# Designing a minibinder against a SnoaL-like protein

The target is a SnoaL-like domain-containing protein from Mycobacteriales.

Target sequence: MDTAQDQAAATDVVAAFRTATTTADFDTLMDLLTEDAALTSPLSGRMVFRGKDDLRVLLTAAYGGLSGLRWTDEIGDGNRRVLLAEASVGPFRLTEALVLDLADDGRIRGLSPHLRPWLTLTAVAVRLAPGLFKHPGVLRRAMRGAATP

Starting binder sequence: NDEDEEVDRSLAEFYRAFIRLPEGGFPEEGFREFIRAFRRAVDRLDPEEAENFAEFALIMLLMALALDLLRQQ

Modelled complex:
């Protein structure tokens, strides 16, 4: 990262991420990720989802299942940002703190969601089921964690 | 390959047992099916994968118990 223009590009990517998630534009969302992007499960740091194919399944199911998604704050600069959000899953409220790690070109290389309350996180886990049934290898690969290069 | 497909099938069965826990009653048939599916999945995993899965499965069981308690109110 070498200029104010690089920081502006990163800010533009984060803004596009917020728009893509609130409008359910998952094609655009995938373009914002690096090819090797990784998401650490909010349930366990031992489960890490890697690569755009698996992340599309996960993010489509997770953000597609939210209603009323609002990004309420952004903290940080440079290559690490924390985005705060509110949303609902059915009748249950959800808050999220999402840590984004950005590559030098501004695209998202890492996503680390933290969700509350625990009961609503459970509802999210239930709503992931159809995507996981359609794409059975996703869980197997995530259970291997950081075993791949 | 055939091993990966068997693992995937076992994990899918486990996840299905998880989402069906409240329907089967707890601790009755739903819980037995969940434990059965857990054991079948663990039997397909190497030790490191089994540790990761066991932590995940424990968390999902606690989630299912919480959902079941709320349904009964």
């Amino acid at each position: 990262m070498d200029t104010a223009q690089d920081q502006a590009a990163a800010t533009d990517v984060v803004a596009a991420f917020r728009t893509a998630t609130t409008t359910a534009d998952f094609d655009t969302l995938m373009d914002l990720l690096t090819e090797d992007a990784a998401l650490t499960s909010p349930l366990s740091g031992r489960m890490v989802f890697r690569g755009k194919d698996d992340l599309r399944v996960l993010l489509t199911a997770a953000y597609g299942g939210l209603s009323g998604l609002r990004w309420t704050d952004e903290i940080g600069d440079g290559n690490r940002r924390v985005l705060l959000a509110e949303a609902s899953v059915g009748p249950f409220r959800l808050t999220e703190a999402l840590v984004l790690d950005l590559a030098d070109d501004g695209r998202i290389r890492g996503l680390s969601p933290h969700l509350r309350p625990w009961l609503t996180l459970t509802a999210v886990a239930v709503r992931l089921a159809p995507g996981l049934f359609k794409h059975p290898g996703v869980l197997r690969r995530a259970m291997r964690g950081a075993a791949t290069p | 390959n055939d091993e990966d497909e068997e693992v995937d099938r076992s994990l899918a069965e486990f996840y299905r047992a998880f989402i069906r826990l409240p329907e089967g009653g707890f601790p009755e048939e739903g819980f037995r099916e969940f434990i059965r599916a857990f054991r079948r999945a663990v039997d397909r995993l190497d030790p490191e994968e089994a540790e990761n899965f066991a932590e995940f499965a424990l968390i999902m069981l606690l989630m299912a118990l919480a959902l079941d308690l709320l349904r009964q109110q």

Every structure here, like every gain, loss or lack of change in binding, is a computational estimate and not a measurement.

## Candidate 1

Are the binder substitutions Phe53Trp and Leu62Phe predicted to let it engage the target more strongly?

Prediction: No, less strongly. In the binder's helix 3, Phe53 rests against target Met143 and Leu62 against target Trp118. With both enlarged, no reliable binding pose emerges, possibly because of crowding. The starting design remains the parent, the best design so far, which is replaced only when a candidate improves on it.

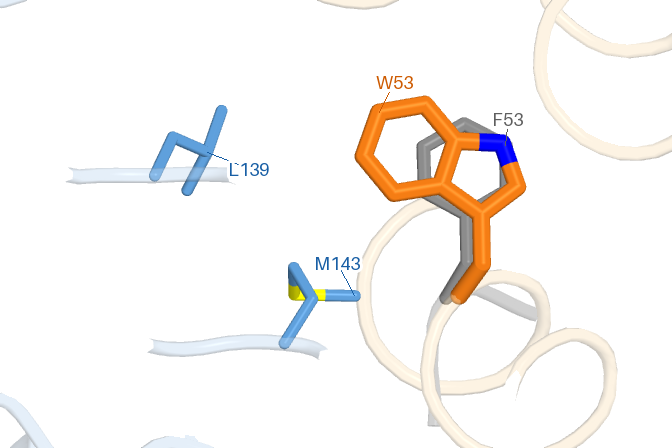
Phe53Trp, with the old side chain in gray, the new one in orange, and target Leu139 and Met143 in blue. Dashes in these pictures mark polar contacts in a single prediction; the text counts only contacts that most of the models share.

## Candidate 2

Good or bad for predicted binding: Asp8Trp with Leu62Thr?

Prediction: Bad. The parent's Asp8, in helix 1, touches target Pro136 and forms a salt bridge with target Arg140. Tryptophan removes that negative charge, while threonine offers target Trp118 less nonpolar surface. Either loss could explain why the binder cannot be placed confidently.

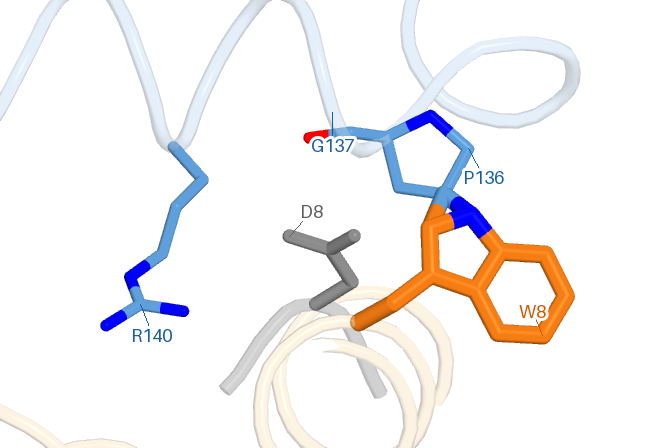
Asp8Trp beside target Pro136, Gly137 and Arg140.

## Candidate 3

What is the expected binding outcome of Ala12Ser, Tyr15Phe, Phe53Ile and Glu55Tyr?

Prediction: Probably diminished binding. The binder loses the Tyr15 hydroxyl, which hydrogen-bonds to the target's Ala125 backbone, and the Glu55 charge, which pairs with target Arg46. The other substitutions alter side chains lying against target Phe133 and Met143. With no dependable pose, no single cause stands out.

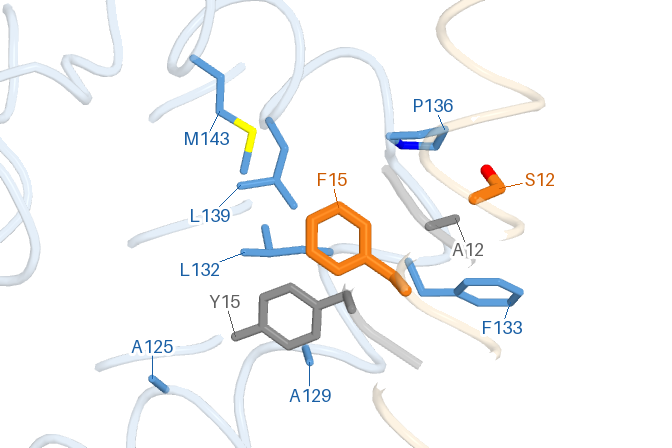
Tyr15Phe and Ala12Ser near target Ala125, Ala129, Leu132 and Phe133.

## Candidate 4

Would you expect Asp4Glu and Glu51Met to help this binder engage the target?

Prediction: No, engagement seems unaffected. Binder Glu4 keeps the salt bridge to target Arg140 but loses the one to Arg144, which binder Glu3 picks up. The uncharged Met51 only grazes target Arg46, formerly a salt-bridge partner. These charge pairs appear somewhat adjustable, and the parent stays.

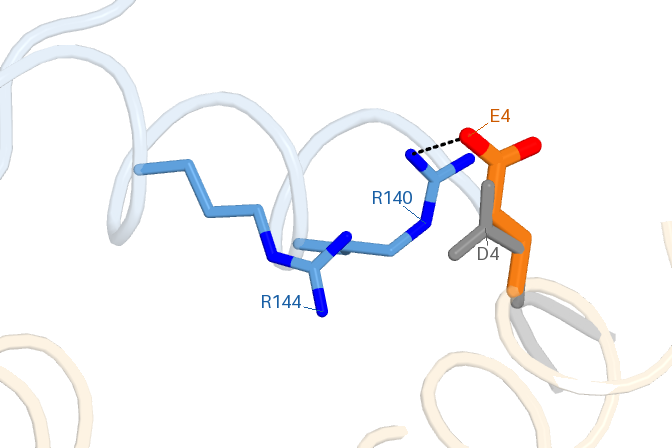
Asp4Glu with target Arg140 and Arg144.

## Candidate 5

Will Phe18Met and Phe56Met strengthen the modelled engagement?

Prediction: No, they weaken it. The parent's Phe18 covers target Val126, and its Phe56 sits among target Leu43, Met47 and Leu139. Methionine is also hydrophobic, but more flexible than a ring. The pair may fit these surfaces less well, although the pose is too uncertain to show it.

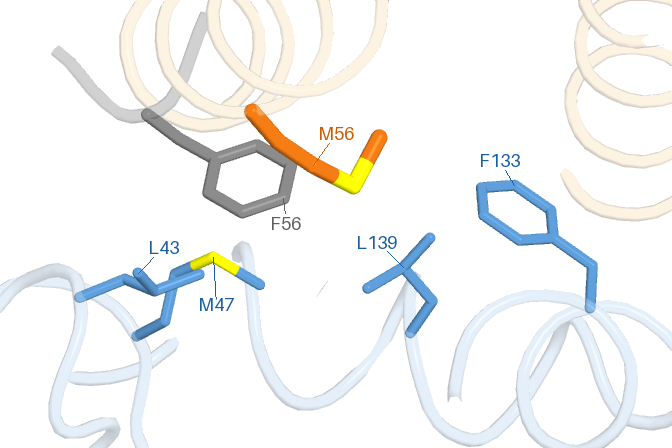
Phe56Met among target Leu43, Met47, Phe133 and Leu139.

## Candidate 6

Good or bad for computed binding: Asp4Tyr, Asp8Phe, Ile19Val and Glu55Asp?

Prediction: Bad. Aromatic rings replace the helix 1 aspartates that pair with target Arg140. The binder also shortens Ile19, against target Ala129 and Phe133, and Glu55, against target Ser44 and Arg46. No convincing pose results, plausibly because charge pairing is lost.

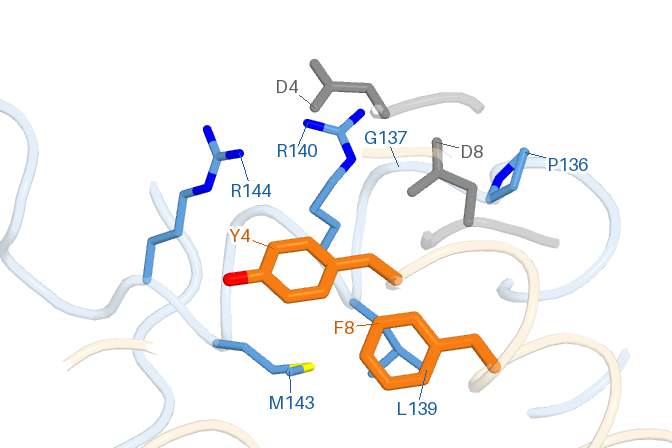
Asp8Phe and Asp4Tyr, overlaid on the parent's pose, near target Pro136, Arg140 and Arg144.

## Candidate 7

What binding outcome is expected from Leu45Phe and Glu55Asp?

Prediction: Probably unchanged binding. In the binder's loop, Phe45 meets target Met143 as leucine does. The shorter Asp55 keeps the salt bridge with target Arg46 but gives up the hydrogen bond to target Ser44. Helix 1 gains some contacts and loses others, and neither substitution is kept.

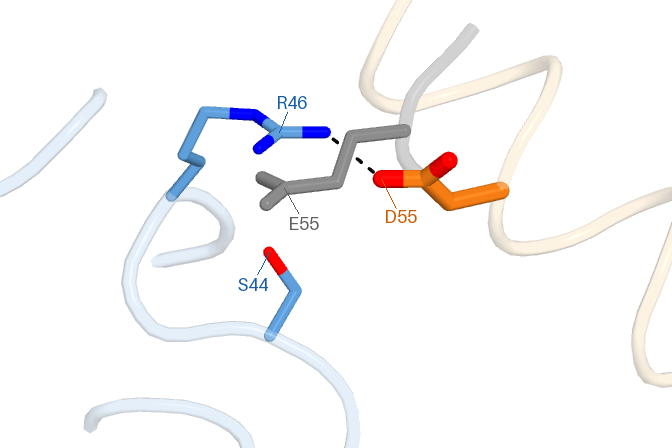
Glu55Asp beside target Ser44 and Arg46.

## Candidate 8

Would you expect Ile59Leu and Met63Phe to help engagement?

Prediction: Yes, they should help greatly. In helix 3, Leu59 keeps contact with target Leu43 and adds Thr122. Position 63 leaves target Leu43, Trp118 and Leu121, and its new ring lies against target Phe92, Thr122, Ala123 and Val126.

The binder shifts, bringing its Leu11 and Phe14 onto target Phe133. A better fit to this largely nonpolar surface is the likely reason, though neither substitution is tested alone. This candidate becomes the parent.

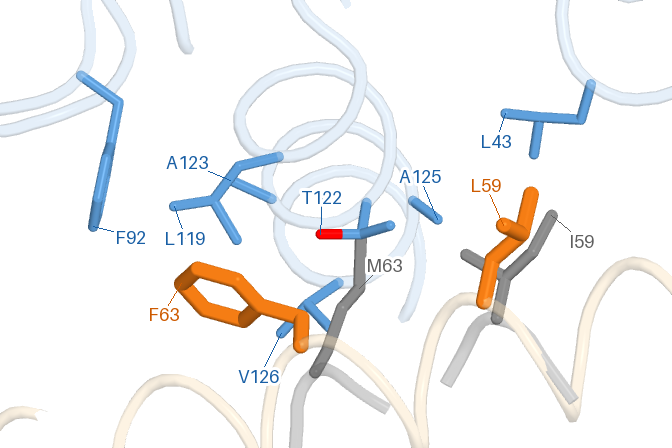
Met63Phe and Ile59Leu, with the old binder overlaid on the new pose, near target Leu43, Phe92, Thr122 and Val126.

## Candidate 9

Are Asp8Gln, Phe56Ile and Leu62Phe predicted to give the binder a stronger hold?

Prediction: No, a much weaker one. The parent's Phe56 now nestles among target Leu43, Ala125, Leu132, Phe133 and Leu139. This candidate shrinks that side chain, neutralizes a partner of target Arg140 and adds bulk beside target Trp118. It has no trustworthy pose to separate these effects.

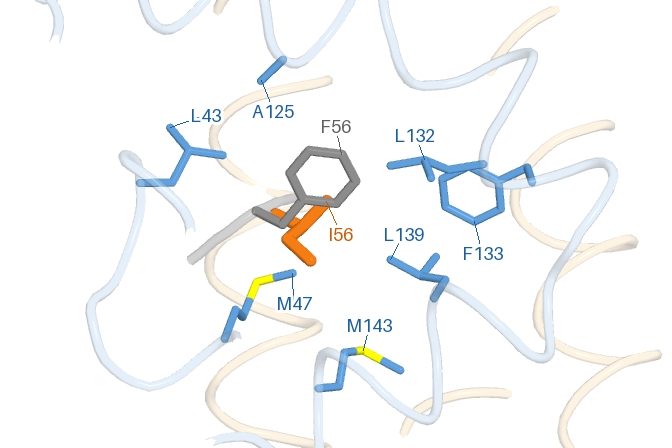
Phe56Ile among target Leu43, Ala125, Leu132, Phe133 and Leu139.

## Candidate 10

Good or bad for predicted binding: Asp8Trp, Phe56Leu and Leu62Met?

Prediction: Very bad. The same binder positions change, and again the placement is unreliable. Positions 56 and 62 stay hydrophobic, so the cost may lie in their altered shapes or in position 8 losing its salt bridge to target Arg140.

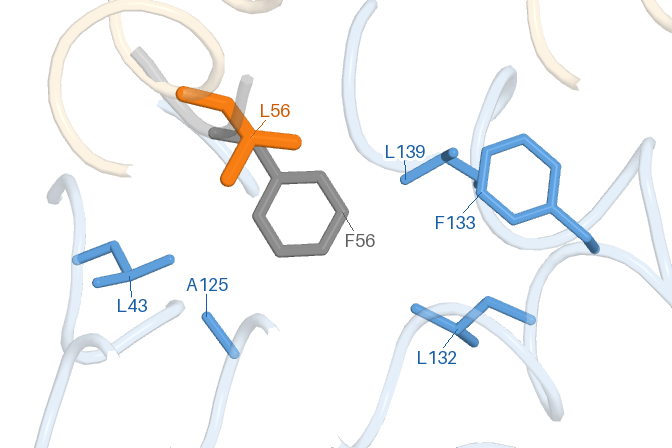
Phe56Leu with target Leu43, Ala125, Leu132, Phe133 and Leu139.

## Candidate 11

What is the expected binding outcome of Val7Ile and Glu48Val?

Prediction: Probably improved binding. Binder Ile7 leans on target Arg140 as valine does, perhaps covering more of the arginine's hydrocarbon stem. Binder Val48 only brushes target Met143 and Arg144, while binder Leu59 gains contact with target Ala125. These modest differences do not clearly explain the gain. Both substitutions enter the parent.

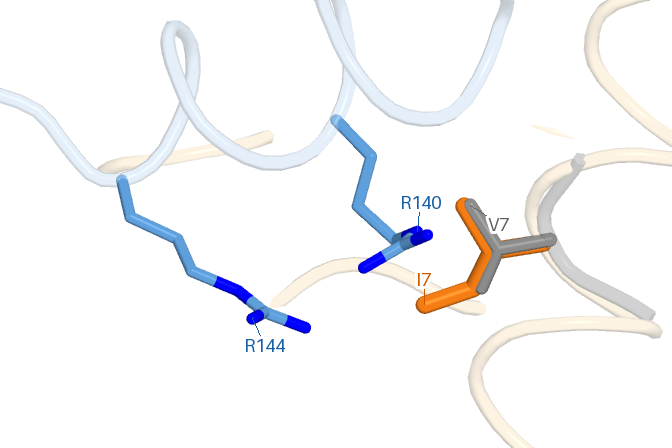
Val7Ile beside target Arg140 and Arg144.

## Candidate 12

Would you expect Glu51Trp, Phe56Val, Leu59Ser and Leu62Trp to help the binder?

Prediction: No, engagement seems about the same. Binder Val56 trades the ring's broad contacts for target Met47, Ser59 loses target Ala125, and position 51 still skims target Arg46. Binder Trp62 reaches target Thr122 as well as Trp118, which may compensate. The parent stays, but in this combination its ring at 56 appears dispensable.

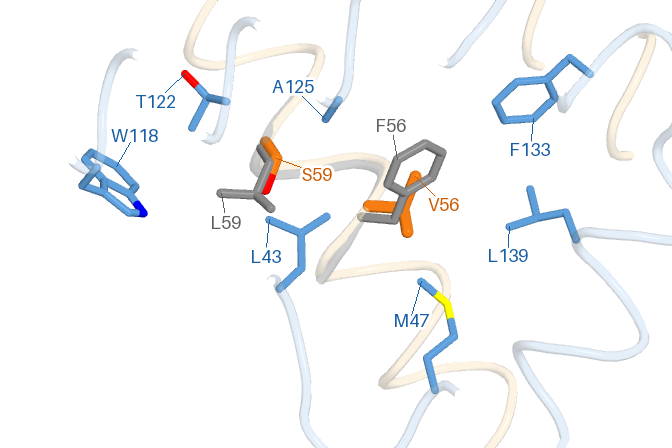
Phe56Val and Leu59Ser near target Leu43, Met47, Thr122 and Ala125.

## Candidate 13

Will Leu45Phe and Glu55Tyr let the modelled binder engage more strongly?

Prediction: No, far less strongly. Binder Phe45 still meets target Met143. Tyr55 touches target Ser44 without glutamate's hydrogen bond, and binder Asn52 loses contact with target Arg46.

Candidate 7, on an earlier parent, tolerates both Phe45 and the loss of that hydrogen bond. Suspicion therefore falls on tyrosine's bulk or lack of charge beside this target loop.

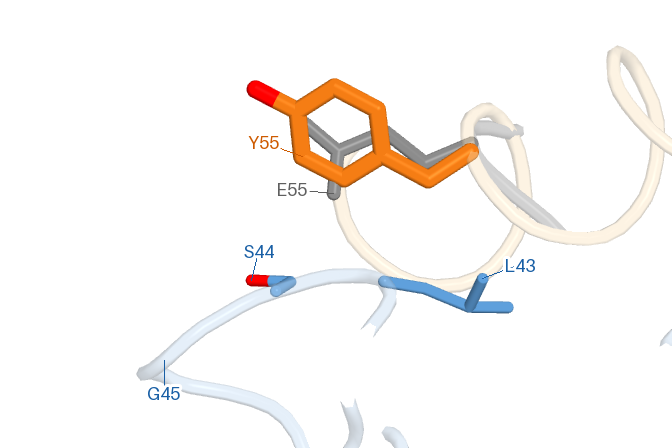
Glu55Tyr beside target Leu43, Ser44 and Gly45.

## Candidate 14

Good or bad for computed binding: Asn1Ser, Glu3Arg and Ala12Val?

Prediction: Good. Binder Val12 reaches target Pro136, a nonpolar contact that alanine does not make. Binder Ser1 has no lasting contact, and Arg3 lies near target Arg144, where like charges should repel. The added packing may outweigh that repulsion, but the effects are not separated. All three substitutions carry forward.

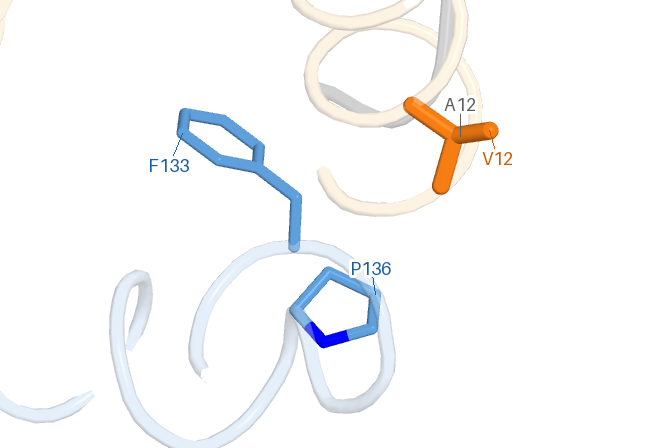
Ala12Val with target Phe133 and Pro136.

## Candidate 15

What binding outcome is expected from Pro22Val, Asn52Ala, Ala66Arg and Leu67Glu?

Prediction: Probably improved binding. Binder Ala52 stays against target Met143 but gives up hydrogen bonds to that residue's backbone and to target Ser44. The long Arg66 settles against target Leu119, while binder Phe53 gains target Phe133 and binder Phe56 gains target Ala129.

Binder Glu67 hardly reaches target Phe92, and Val22 makes no persistent contact. Removing proline and introducing alanine may steady the binder's helices, which contacts alone cannot show. This is the new parent.

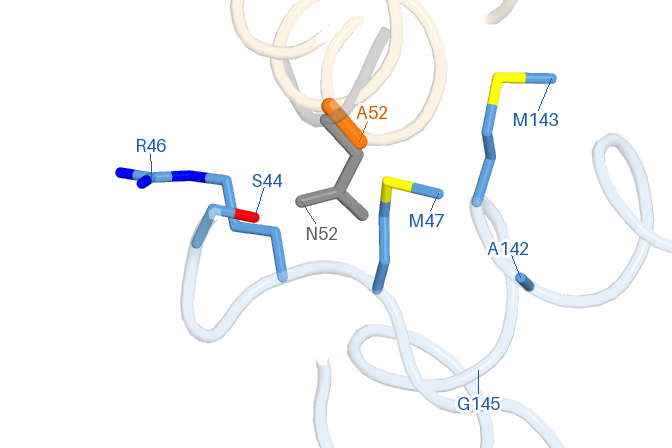
Asn52Ala near target Ser44, Arg46, Met47 and Met143.

## Candidate 16

Would you expect Glu49Arg, Phe53Tyr, Leu59Ile and Phe63Trp to aid engagement?

Prediction: No, they should hinder it. Binder Arg49 exchanges a salt bridge with target Arg144 for hydrogen bonds to the target backbone, and Tyr53 loses target Phe133. In a shifted pose, binder Ile59 and Trp63 both leave target Thr122, and the larger ring lies on target Val126 and Pro130, away from Phe92. The new hydrogen bonds apparently cannot offset these losses.

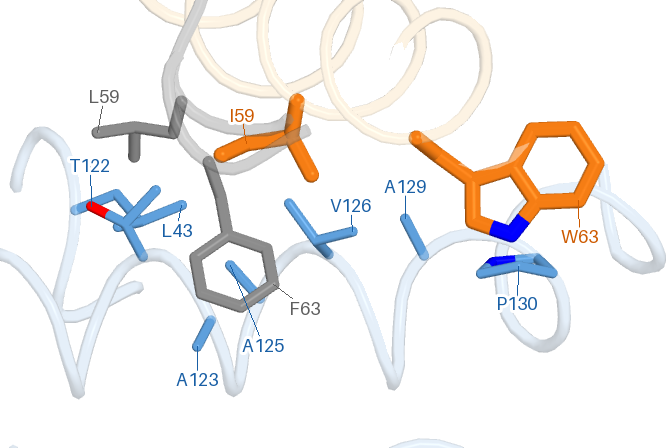
Leu59Ile and Phe63Trp near target Leu43, Thr122, Val126 and Pro130.

## Candidate 17

Are Arg3Pro and Phe53Tyr predicted to make engagement stronger?

Prediction: No, weaker. Binder Pro3 removes the like charge near target Arg144, but Tyr53 again loses target Phe133 while keeping Met143. A hydroxyl may suit this nonpolar site poorly, and proline could also alter the start of helix 1.

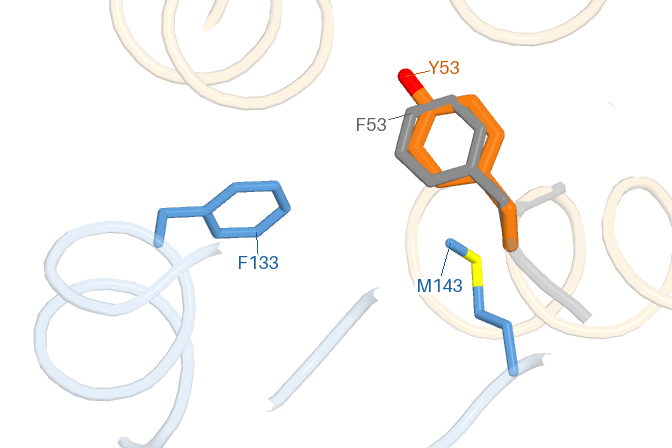
Phe53Tyr with target Phe133 and Met143.

## Candidate 18

Good or bad for predicted binding: Phe14Leu with Phe63Leu?

Prediction: Very bad. The parent's Phe14 contacts target Phe133, and its Phe63 covers target Phe92, Thr122, Ala123 and Val126. With leucines there, no credible pose is found. One or both sites may depend on the reach and flat face of a ring.

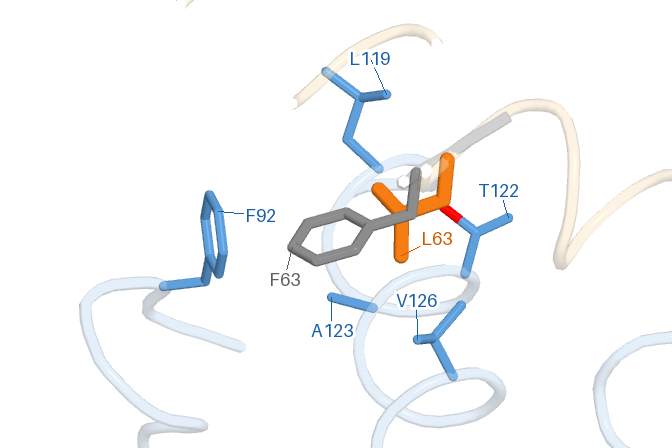
Phe63Leu among target Phe92, Leu119, Thr122, Ala123 and Val126.

## Candidate 19

What is the expected binding outcome of Leu11Trp and Arg66Lys?

Prediction: Probably much diminished binding. The parent's Leu11 fits among target Phe133, Pro136 and Met143, where tryptophan may be too large. Lysine is a milder change beside target Leu119, but the uncertain pose leaves either substitution in question. The parent is retained.

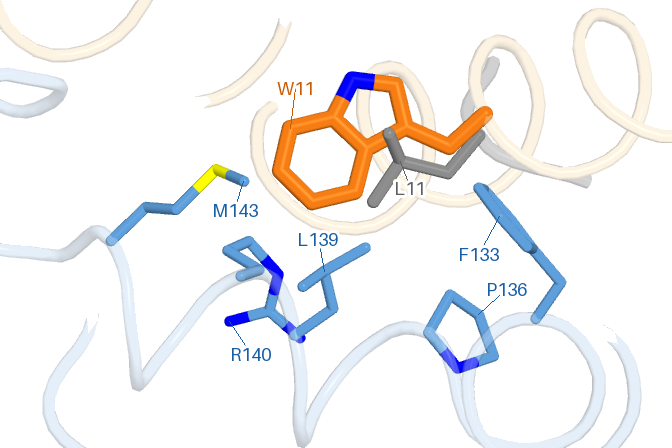
Leu11Trp near target Phe133, Pro136 and Met143.

## What the predictions favor

The best design overall is candidate 15, predicted to bind far better than the starting binder. It accumulates the substitutions of candidates 8, 11, 14 and 15.

Final binder sequence: SDRDEEIDRSLVEFYRAFIRLVEGGFPEEGFREFIRAFRRAVDRLDPVEAEAFAEFALLMLLFALREDLLRQQ

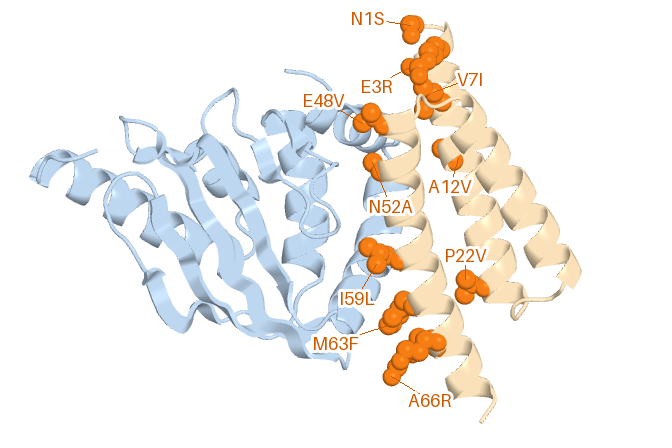
The final complex, with the target in pale blue, the binder in pale orange and side chains that differ from the start as orange spheres.

The predictions favor a closely fitted hydrophobic face across binder helices 1 and 3. The largest gain pairs binder Leu59, against target Leu43 and Thr122, with binder Phe63, against target Phe92 and the neighboring helix. Binder Leu11, Phe14, Tyr15, Phe53 and Phe56 gather around target Phe133. Nonpolar Ile7, Val12 and Ala52 and the long Arg66 all arrive in improved binders, though every substitution is judged in combination.

Around that face, the favored binder keeps acidic side chains near target arginines: Asp4 and Asp8 by Arg140, Glu49 by Arg144, and Glu51 and Glu55 by Arg46. Some of these pairings seem flexible, but every candidate that replaces binder Asp8 fares worse.

The predictions also discourage replacing binder Phe53, or introducing tyrosine at 55, tryptophan at 11, or leucine or tryptophan at 63. Shrinking binder Phe56 usually accompanies a loss, and is tolerated only in a combination that includes Trp62. Overall, they favor nonpolar side chains sized to each site, bordered by acids facing the target's arginines.